Self-test: what a DUF721 domain wants from a small helical binder

Start with a phenylalanine. It sits on a helix of the target, a DUF721 domain-containing protein from an unclassified Acidobacteriota, and offers a binder a broad, greasy aromatic face. Around it lie more hydrophobic side chains and several arginines. The sequence may be one domain of a longer protein.

Target sequence: MERIDVTAPRAIVLALNRQPTTAGKVLFAWTLSAGAPLARAARASWHDGVLYLDPRTDTWRRELVRARPTLLGRLGGLLGPDAVRTIVITGTEDAR

Starting binder, 83 residues: SVLKEFQRSIIDELQEQLSEKEKEYEKAKKEGNKKEARALKIIIKTLRYIIRKLRRYISNGEIEKAIEFLRKLLESDDFIFNQ

Here is the predicted structure of the unmutated complex.
Amino acid sequence: MERIDVTAPRAIVLALNRQPTTAGKVLFAWTLSAGAPLARAARASWHDGVLYLDPRTDTWRRELVRARPTLLGRLGGLLGPDAVRTIVITGTEDAR
Amino acid sequence: SVLKEFQRSIIDELQEQLSEKEKEYEKAKKEGNKKEARALKIIIKTLRYIIRKLRRYISNGEIEKAIEFLRKLLESDDFIFNQ
């Protein structure tokens, strides 16, 4: 392995995976997955495998619903499949 | 903040990885394994770079810049962000 573009991401994922799964870790991975603009558009919390997103506007709610499969995939790549099993976006039918 | 404290623990894990690779590098040098030593040297340089940048951002209170730095590194590996 001689390239920074392959070495660096794997070091970051390893560092994440050596940490116990906590709300802090999940919220950090959420910000990495979403990017700063989208992360600022919703309040985020995590409990028992569920990431809860509370969007600030209806426009951002629609954006989060559209992005949900991509965000789940990215979170799975960073944290493994068990840390965030589902994303619940408030103000949708999934918010039960 | 929770994000700031978690960022510090990531630095600690990266530093531990760096220490592990430095020990492997010294072993490869002693055994004359030049190919492995060269590969380890690149890994060591990469870890030092990441740690140095993260420490600078965190000491300056620039938490969002630290996150964006990490995000750009993660985007370069298709397998992590394009699963």

That phenylalanine is the target's F28. In the starting model, L3, F6 and Q7 on the binder's helix 1 and I67 and L70 on its helix 3 all touch it. Helix 1 also runs along the target's A11, A15 and R18, helix 2 lies near T7 and A8, and the binder's C-terminal loop meets P9, V13, R74 and L78. Every structure and every binding outcome below is computed, not measured, so whether any version really binds is unknown. Each step mutates the parent sequence, meaning the best version so far. Try to answer before reading the result.

Step 1. True or false: the F6->Y/T46->S/I80->V variant would outperform the parent sequence in binding the target.
Result: False; it is predicted to underperform by a wide margin, so the parent stays. On helix 1, Y6 keeps F6's contacts with the target's L16, Q19, K25 and F28. On helix 2, S46 holds only I4, where T46 also reached T7 and A8. In the loop, V80 loses P9 and V13. The smaller side chains probably fill the surface less well, but the three mutations cannot be separated.

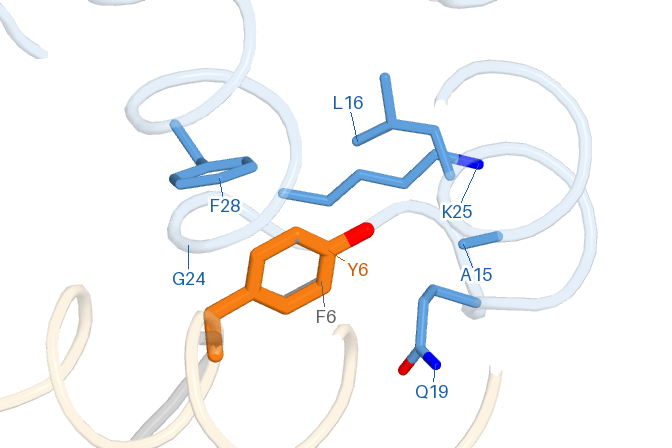
Close-up of F6->Y with the target's A15, L16, Q19, G24, K25 and F28; the old side chain is gray, the new one orange and the target's residues blue. Throughout, dashed lines are the polar contacts of just the one model drawn; the description keeps to bonds found in a majority of the models.

Step 2. Would ordering L3->F give me a better binder than I have now?
Result: Yes, a better binder is predicted, and F3 joins the parent sequence. Near the start of helix 1, L3 lies against the target's L27 and F28. F3 keeps both and adds T31. The larger aromatic side chain likely covers more of this hydrophobic patch. Being a single mutation, it can take the credit.

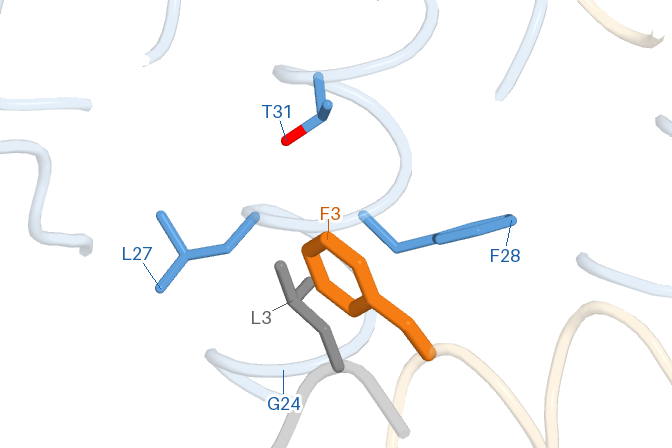
Close-up of L3->F with the target's G24, L27, F28 and T31.

Step 3. Compare the I50->M variant with the parent sequence: which binds the target more tightly?
Result: The parent sequence does, by prediction, and it is kept. I50, on helix 2, only grazes the target's A8, while M50 settles against it more firmly. Elsewhere, the binder's A39 loses its contact with the target's M1. The extra contact at A8 does not translate into better predicted binding, and the contacts do not clearly explain why.

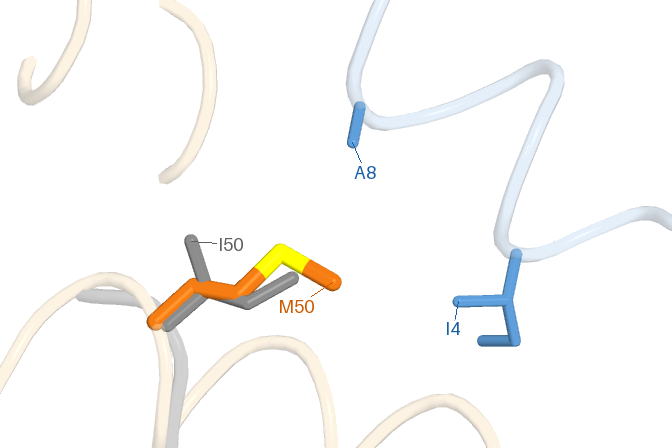
Close-up of I50->M with the target's I4 and A8.

Step 4. True or false: the E64->K variant would outperform the parent sequence in binding the target.
Result: False; the two are predicted to tie, and the parent is unchanged. On helix 3, E64 touches the target's A36 and forms a salt bridge with R40. K64 has no steady contact, as might be expected when a positive side chain replaces the negative partner of an arginine. The tie suggests that this salt bridge adds little to predicted binding.

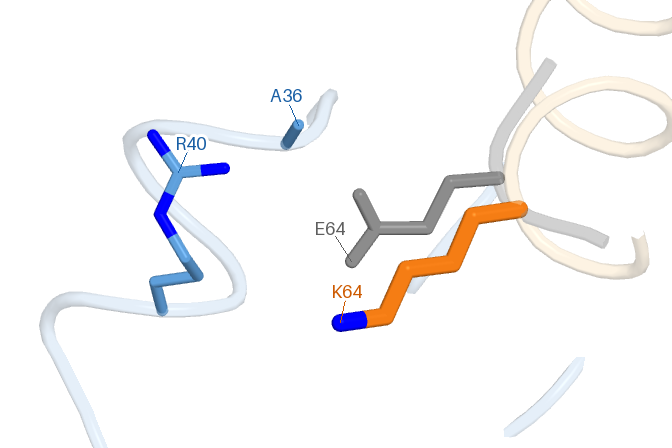
Close-up of E64->K with the target's A36 and R40.

Step 5. Would ordering A39->R/I42->R/R71->T give me a better binder than I have now?
Result: Yes, a better one is predicted, and all three mutations are carried forward. On helix 2, neither new arginine makes a steady contact, and R39 gives up A39's touch on the target's M1. On helix 3, R71 bonds to the backbone of L32 and S33 but sits near R74, a like charge. T71 keeps the bond to L32's backbone, and the binder's E75 now forms a salt bridge with R74. Relief of charge repulsion may help, though no single mutation is isolated.

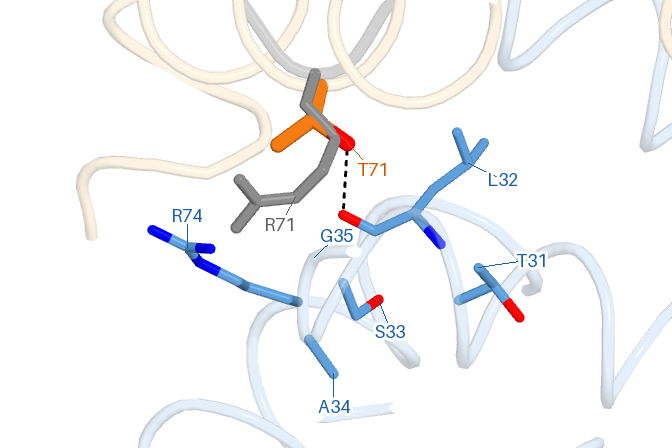
Close-up of R71->T with the target's T31, L32, S33, A34, G35 and R74.

Step 6. Compare the E13->D/D77->M/I80->L variant with the parent sequence: which binds the target more tightly?
Result: The parent sequence, with a large predicted advantage, so nothing changes. On helix 1, E13 lies against the target's A11, L14 and A15 and pairs with R18; D13 has no steady contact. In the loop, M77 swaps P9 for I4, and L80 loses P9, R10 and V13. The whole binder also shifts on the target. Aspartate's shorter side chain may fall short of R18, but the loop mutations could share the blame.

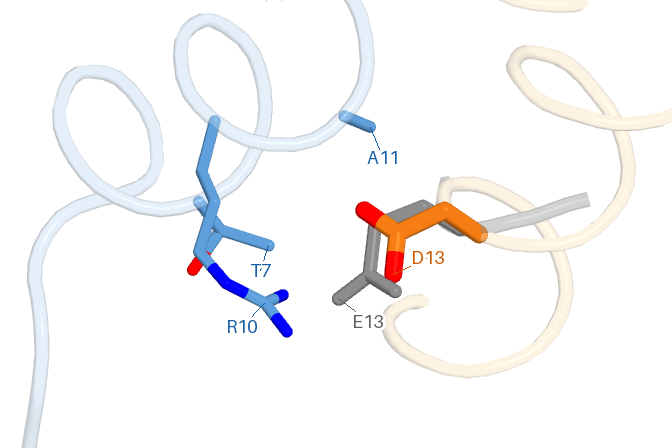
Close-up of E13->D with the target's T7, R10 and A11, the old binder laid onto the new pose.

Step 7. True or false: the E13->A/L74->F/F81->W variant would outperform the parent sequence in binding the target.
Result: False; it is predicted to do far worse, and the parent stays. A13 lies only loosely near the target's A11 and A15 and cannot form the salt bridge with R18. On helix 3, F74 loses L32 but keeps P9, I12 and L78. In the loop, W81 keeps R74 but drops L32, S33 and L78. The binder shifts as well. Loss of the charge at position 13 is a likely contributor, not a proven one.

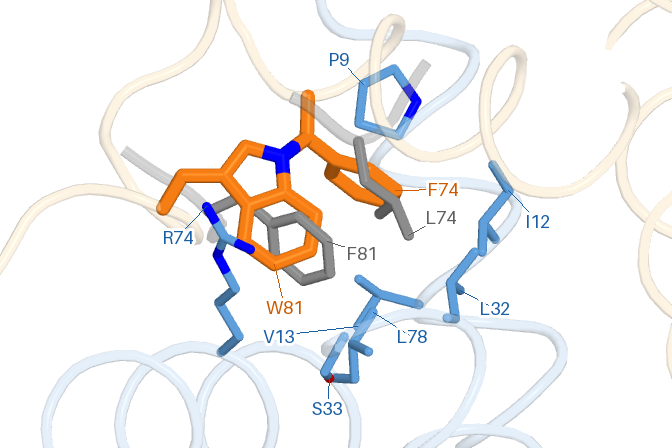
Close-up of F81->W and L74->F with the target's P9, I12, V13, L32, S33, R74 and L78.

Step 8. Would ordering F81->M give me a better binder than I have now?
Result: No, a much worse binder is predicted, and F81 remains. In the C-terminal loop, F81 touches the target's L32, S33, R74 and L78. M81 leaves them all and hovers near E2 and I4, while the binder shifts and its D77 and I80 lose P9. Methionine is hydrophobic too, so the aromatic ring itself may be what anchors the loop.

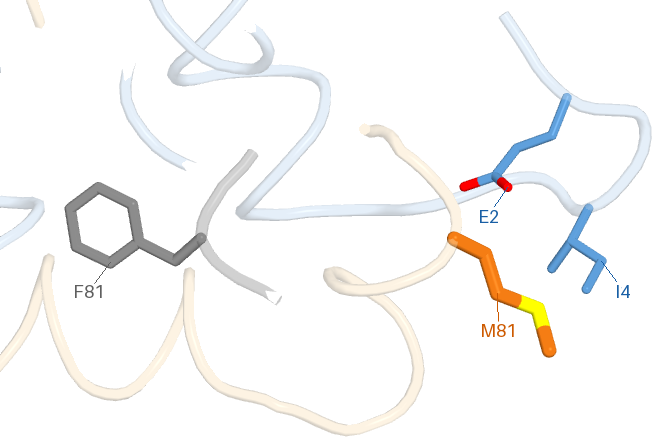
Close-up of F81->M with the target's E2 and I4, the old binder laid onto the new pose.

Step 9. Compare the E13->Q variant with the parent sequence: which binds the target more tightly?
Result: The parent sequence does, by a large predicted margin, and E13 is retained. The model finds no settled placement for the variant, so its new contacts cannot be read. What is known is what E13 supplies: contact with the target's A11, L14 and A15, and a salt bridge with R18. Glutamine is nearly the same size but uncharged, which points to the negative charge as the feature that counts.

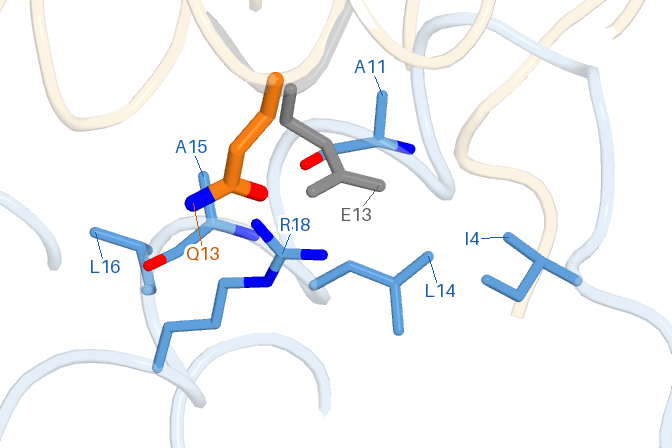
Close-up of E13->Q with the target's I4, A11, L14, A15, L16 and R18, the variant laid onto the earlier design's pose.

Step 10. True or false: the S76->N variant would outperform the parent sequence in binding the target.
Result: False; it is predicted to underperform, and the parent is kept. Near the end of helix 3, S76 only brushes the target's P9, whereas N76 forms a hydrogen bond with D5. Meanwhile the binder's I80 loses R10 and F81 loses L32. The bulkier polar side chain may disturb the neighboring loop, at a cost the new bond does not repay.

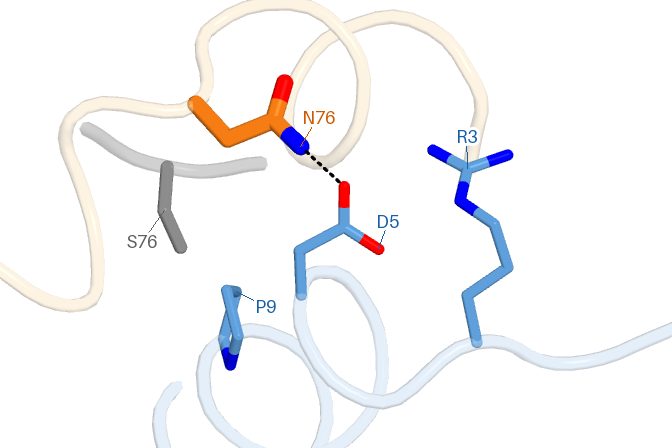
Close-up of S76->N with the target's R3, D5 and P9.

Step 11. Would ordering E16->R/I67->T/L73->I give me a better binder than I have now?
Result: Yes, a better binder is predicted, and all three mutations enter the parent sequence. On helix 1, R16 replaces a salt bridge with the target's R18 by a like charge near it. On helix 3, T67 keeps T31 but loses L32, while I73 keeps I12 and adds A8 and P9. The wider hydrophobic contact at I73 may outweigh the losses, but the mutations were not tested apart.

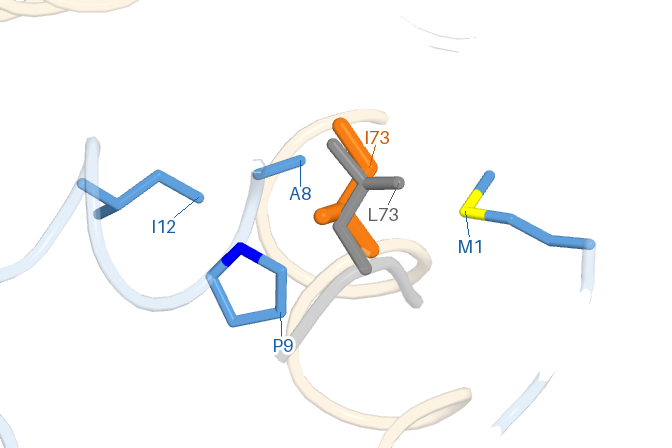
Close-up of L73->I with the target's M1, A8, P9 and I12.

Step 12. Compare the Q17->H/T46->I/T71->P variant with the parent sequence: which binds the target more tightly?
Result: The parent sequence, and the predicted gap is large, so it stands. H17, on helix 1, keeps the target's T7 and adds A11; I46, on helix 2, picks up I4. On helix 3, P71 touches L32 but loses T71's hydrogen bond to its backbone, and the binder's E75 loses its salt bridge with R74. Proline fits poorly within a helix, so P71 is a plausible culprit, though not an isolated one.

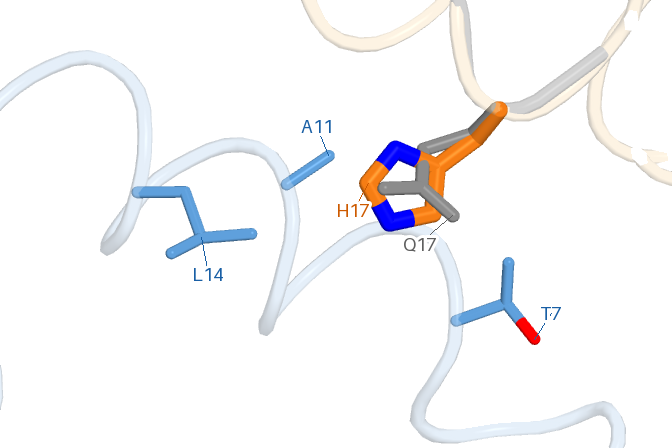
Close-up of Q17->H with the target's T7, A11 and L14.

Step 13. True or false: the I50->Q variant would outperform the parent sequence in binding the target.
Result: False; a tie is predicted, and I50 stays. Both I50 and Q50 only skim the target's A8 from helix 2. In the loop, the binder's I80 loses P9 while F79 gains it, and F81's backbone bonds to R74. With so little contact at position 50 either way, swapping a hydrophobic side chain for a polar one probably matters little here.

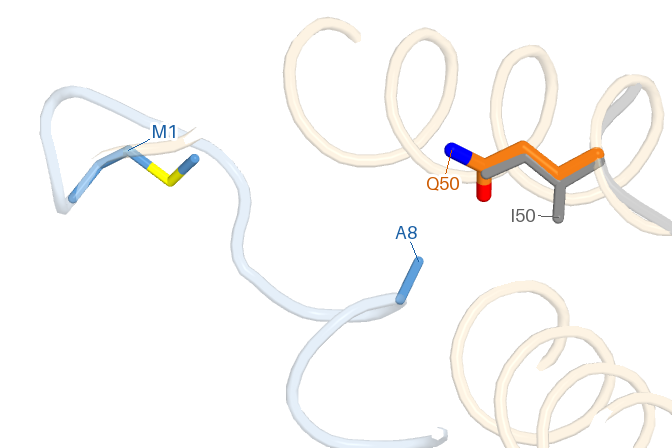
Close-up of I50->Q with the target's M1 and A8.

Step 14. Would ordering F6->Y/E64->M/Q83->S give me a better binder than I have now?
Result: No, an equivalent binder is predicted, and the parent is unchanged. Y6 keeps F6's contacts with the target's Q19, G24, K25 and F28, adds L16, and hydrogen-bonds to T22 and to the backbone of K25. M64 gives up the salt bridge with R40, and position 83 has no steady contact before or after. Tyrosine keeps the aromatic ring, which may be why it is tolerated in this combination.

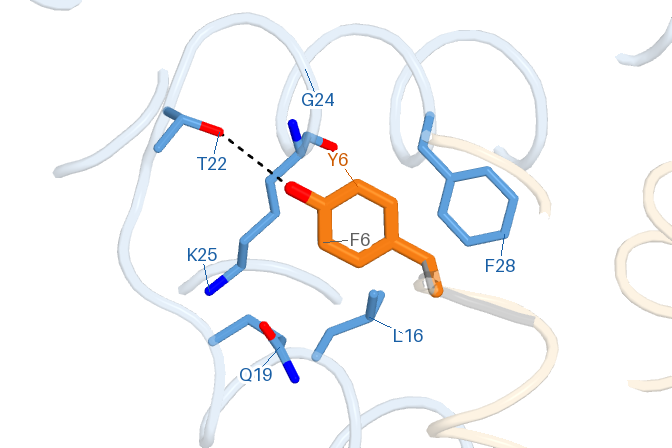
Close-up of F6->Y with the target's L16, Q19, T22, G24, K25 and F28.

Step 15. Compare the E13->Y variant with the parent sequence: which binds the target more tightly?
Result: The parent sequence does, with a large predicted lead, and E13 stays. E13 touches the target's A11 and L14 and pairs with R18. Y13 touches only A15, and the binder shifts. Tyrosine brings bulk but no negative charge to answer R18, which likely explains much of the loss.

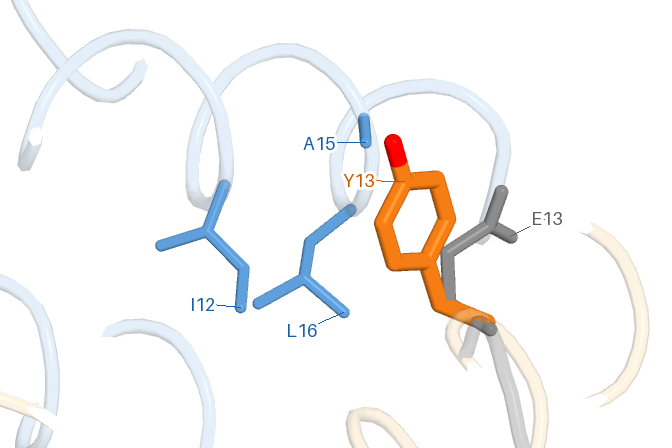
Close-up of E13->Y with the target's I12, A15 and L16, the old binder laid onto the new pose.

Step 16. True or false: the I10->D/E75->Q/D78->Y variant would outperform the parent sequence in binding the target.
Result: False; it is predicted to fall far behind, and the parent is kept. No settled placement emerges, so the new contacts are unknown. In the parent, I10 on helix 1 lies against the target's I12, A15 and F28, E75 on helix 3 pairs with R74, and D78 in the loop sits loosely near R3. A charged aspartate is a poor match for the hydrophobic surface under I10, a likely but unisolated cause.

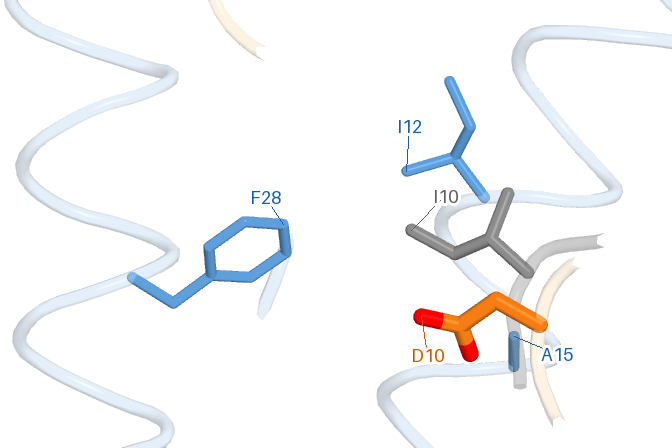
Close-up of I10->D with the target's I12, A15 and F28, the variant laid onto the earlier design's pose.

Step 17. Would ordering I73->F/L74->F/E75->Q give me a better binder than I have now?
Result: No, a far worse binder is predicted, so the parent remains. On helix 3, F73 and F74 keep the target contacts of I73 and L74, and Q75 trades the salt bridge with R74 for a hydrogen bond to the backbone of A34. Nearby, the binder's T71 loses its bond to L32's backbone and D77 loses P9. Two larger rings side by side may crowd this surface, but the mutations cannot be told apart.

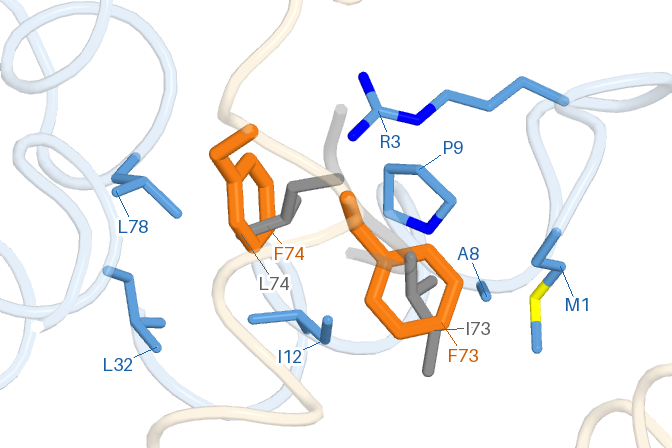
Close-up of L74->F and I73->F with the target's M1, R3, A8, P9, I12, L32 and L78.

Step 18. Compare the R16->N/I73->F/D78->E variant with the parent sequence: which binds the target more tightly?
Result: The parent sequence is predicted to, and it is retained. N16 and E78 make no steady contact. F73 keeps the target's A8 but loses P9 and I12, and the binder's E75 loses its salt bridge with R74. The larger aromatic side chain may fit this spot less well than isoleucine, though the other two mutations leave room for doubt.

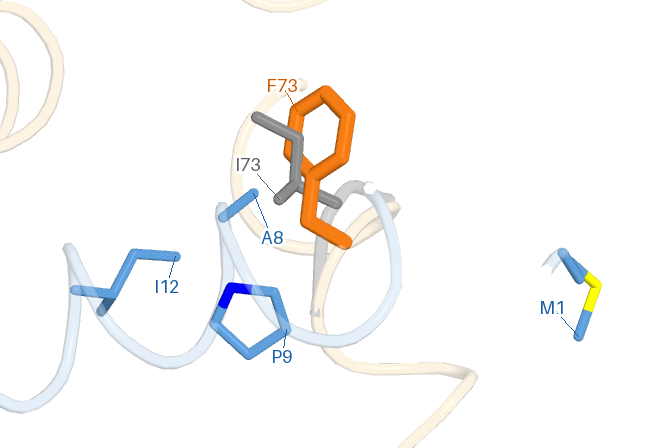
Close-up of I73->F with the target's M1, A8, P9 and I12.

The best design overall is therefore the parent sequence as it stood after step 11. It carries L3->F, A39->R, I42->R, R71->T, E16->R, I67->T and L73->I, and is predicted to bind far better than the starting binder.

Final binder: SVFKEFQRSIIDELQRQLSEKEKEYEKAKKEGNKKEARRLKRIIKTLRYIIRKLRRYISNGEIEKATEFLTKILESDDFIFNQ

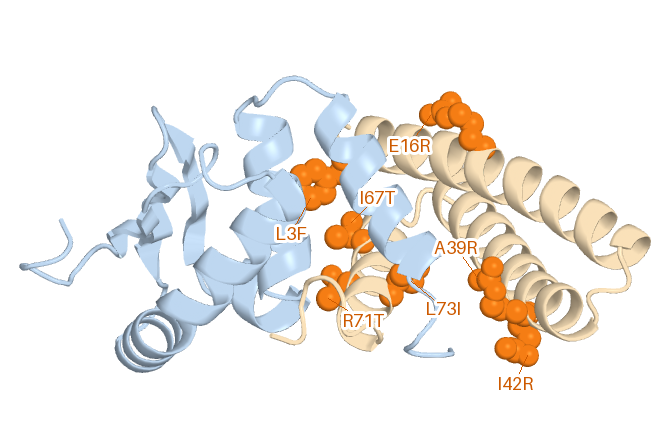
The whole final complex, target pale blue and binder pale orange, with the side chains that differ from the start as orange spheres.

What does this target want from a binder? On helix 1, the predictions favor an aromatic side chain at position 3, against the target's L27, F28 and T31. Position 6 also suits an aromatic residue, and tyrosine is tolerated in one combination. Position 13 calls for glutamate, facing R18: glutamine and tyrosine each fail badly alone, and aspartate and alanine appear only in combinations that fail. Position 10 appears to want a hydrophobic residue, though aspartate was tried only alongside other mutations.

On helix 3, isoleucine at 73 and leucine at 74 meet P9 and I12. Phenylalanine at either position appears only in losing combinations, so caution is wiser than a firm rule. Threonine at 71 and glutamate at 75 look favorable beside L32 and R74, again without isolated proof. Serine at 76 is preferred to asparagine. In the loop, phenylalanine at 81 is strongly favored over methionine.

Some positions are more forgiving. Position 64 tolerates losing its salt bridge with R40, and position 50 accepts glutamine but not methionine. The predictions favor keeping the glutamate opposite R18 and the aromatic grip of the loop, and they warn against judging a mutation by its new contacts alone: both M50 and N76 gain one and still fare worse.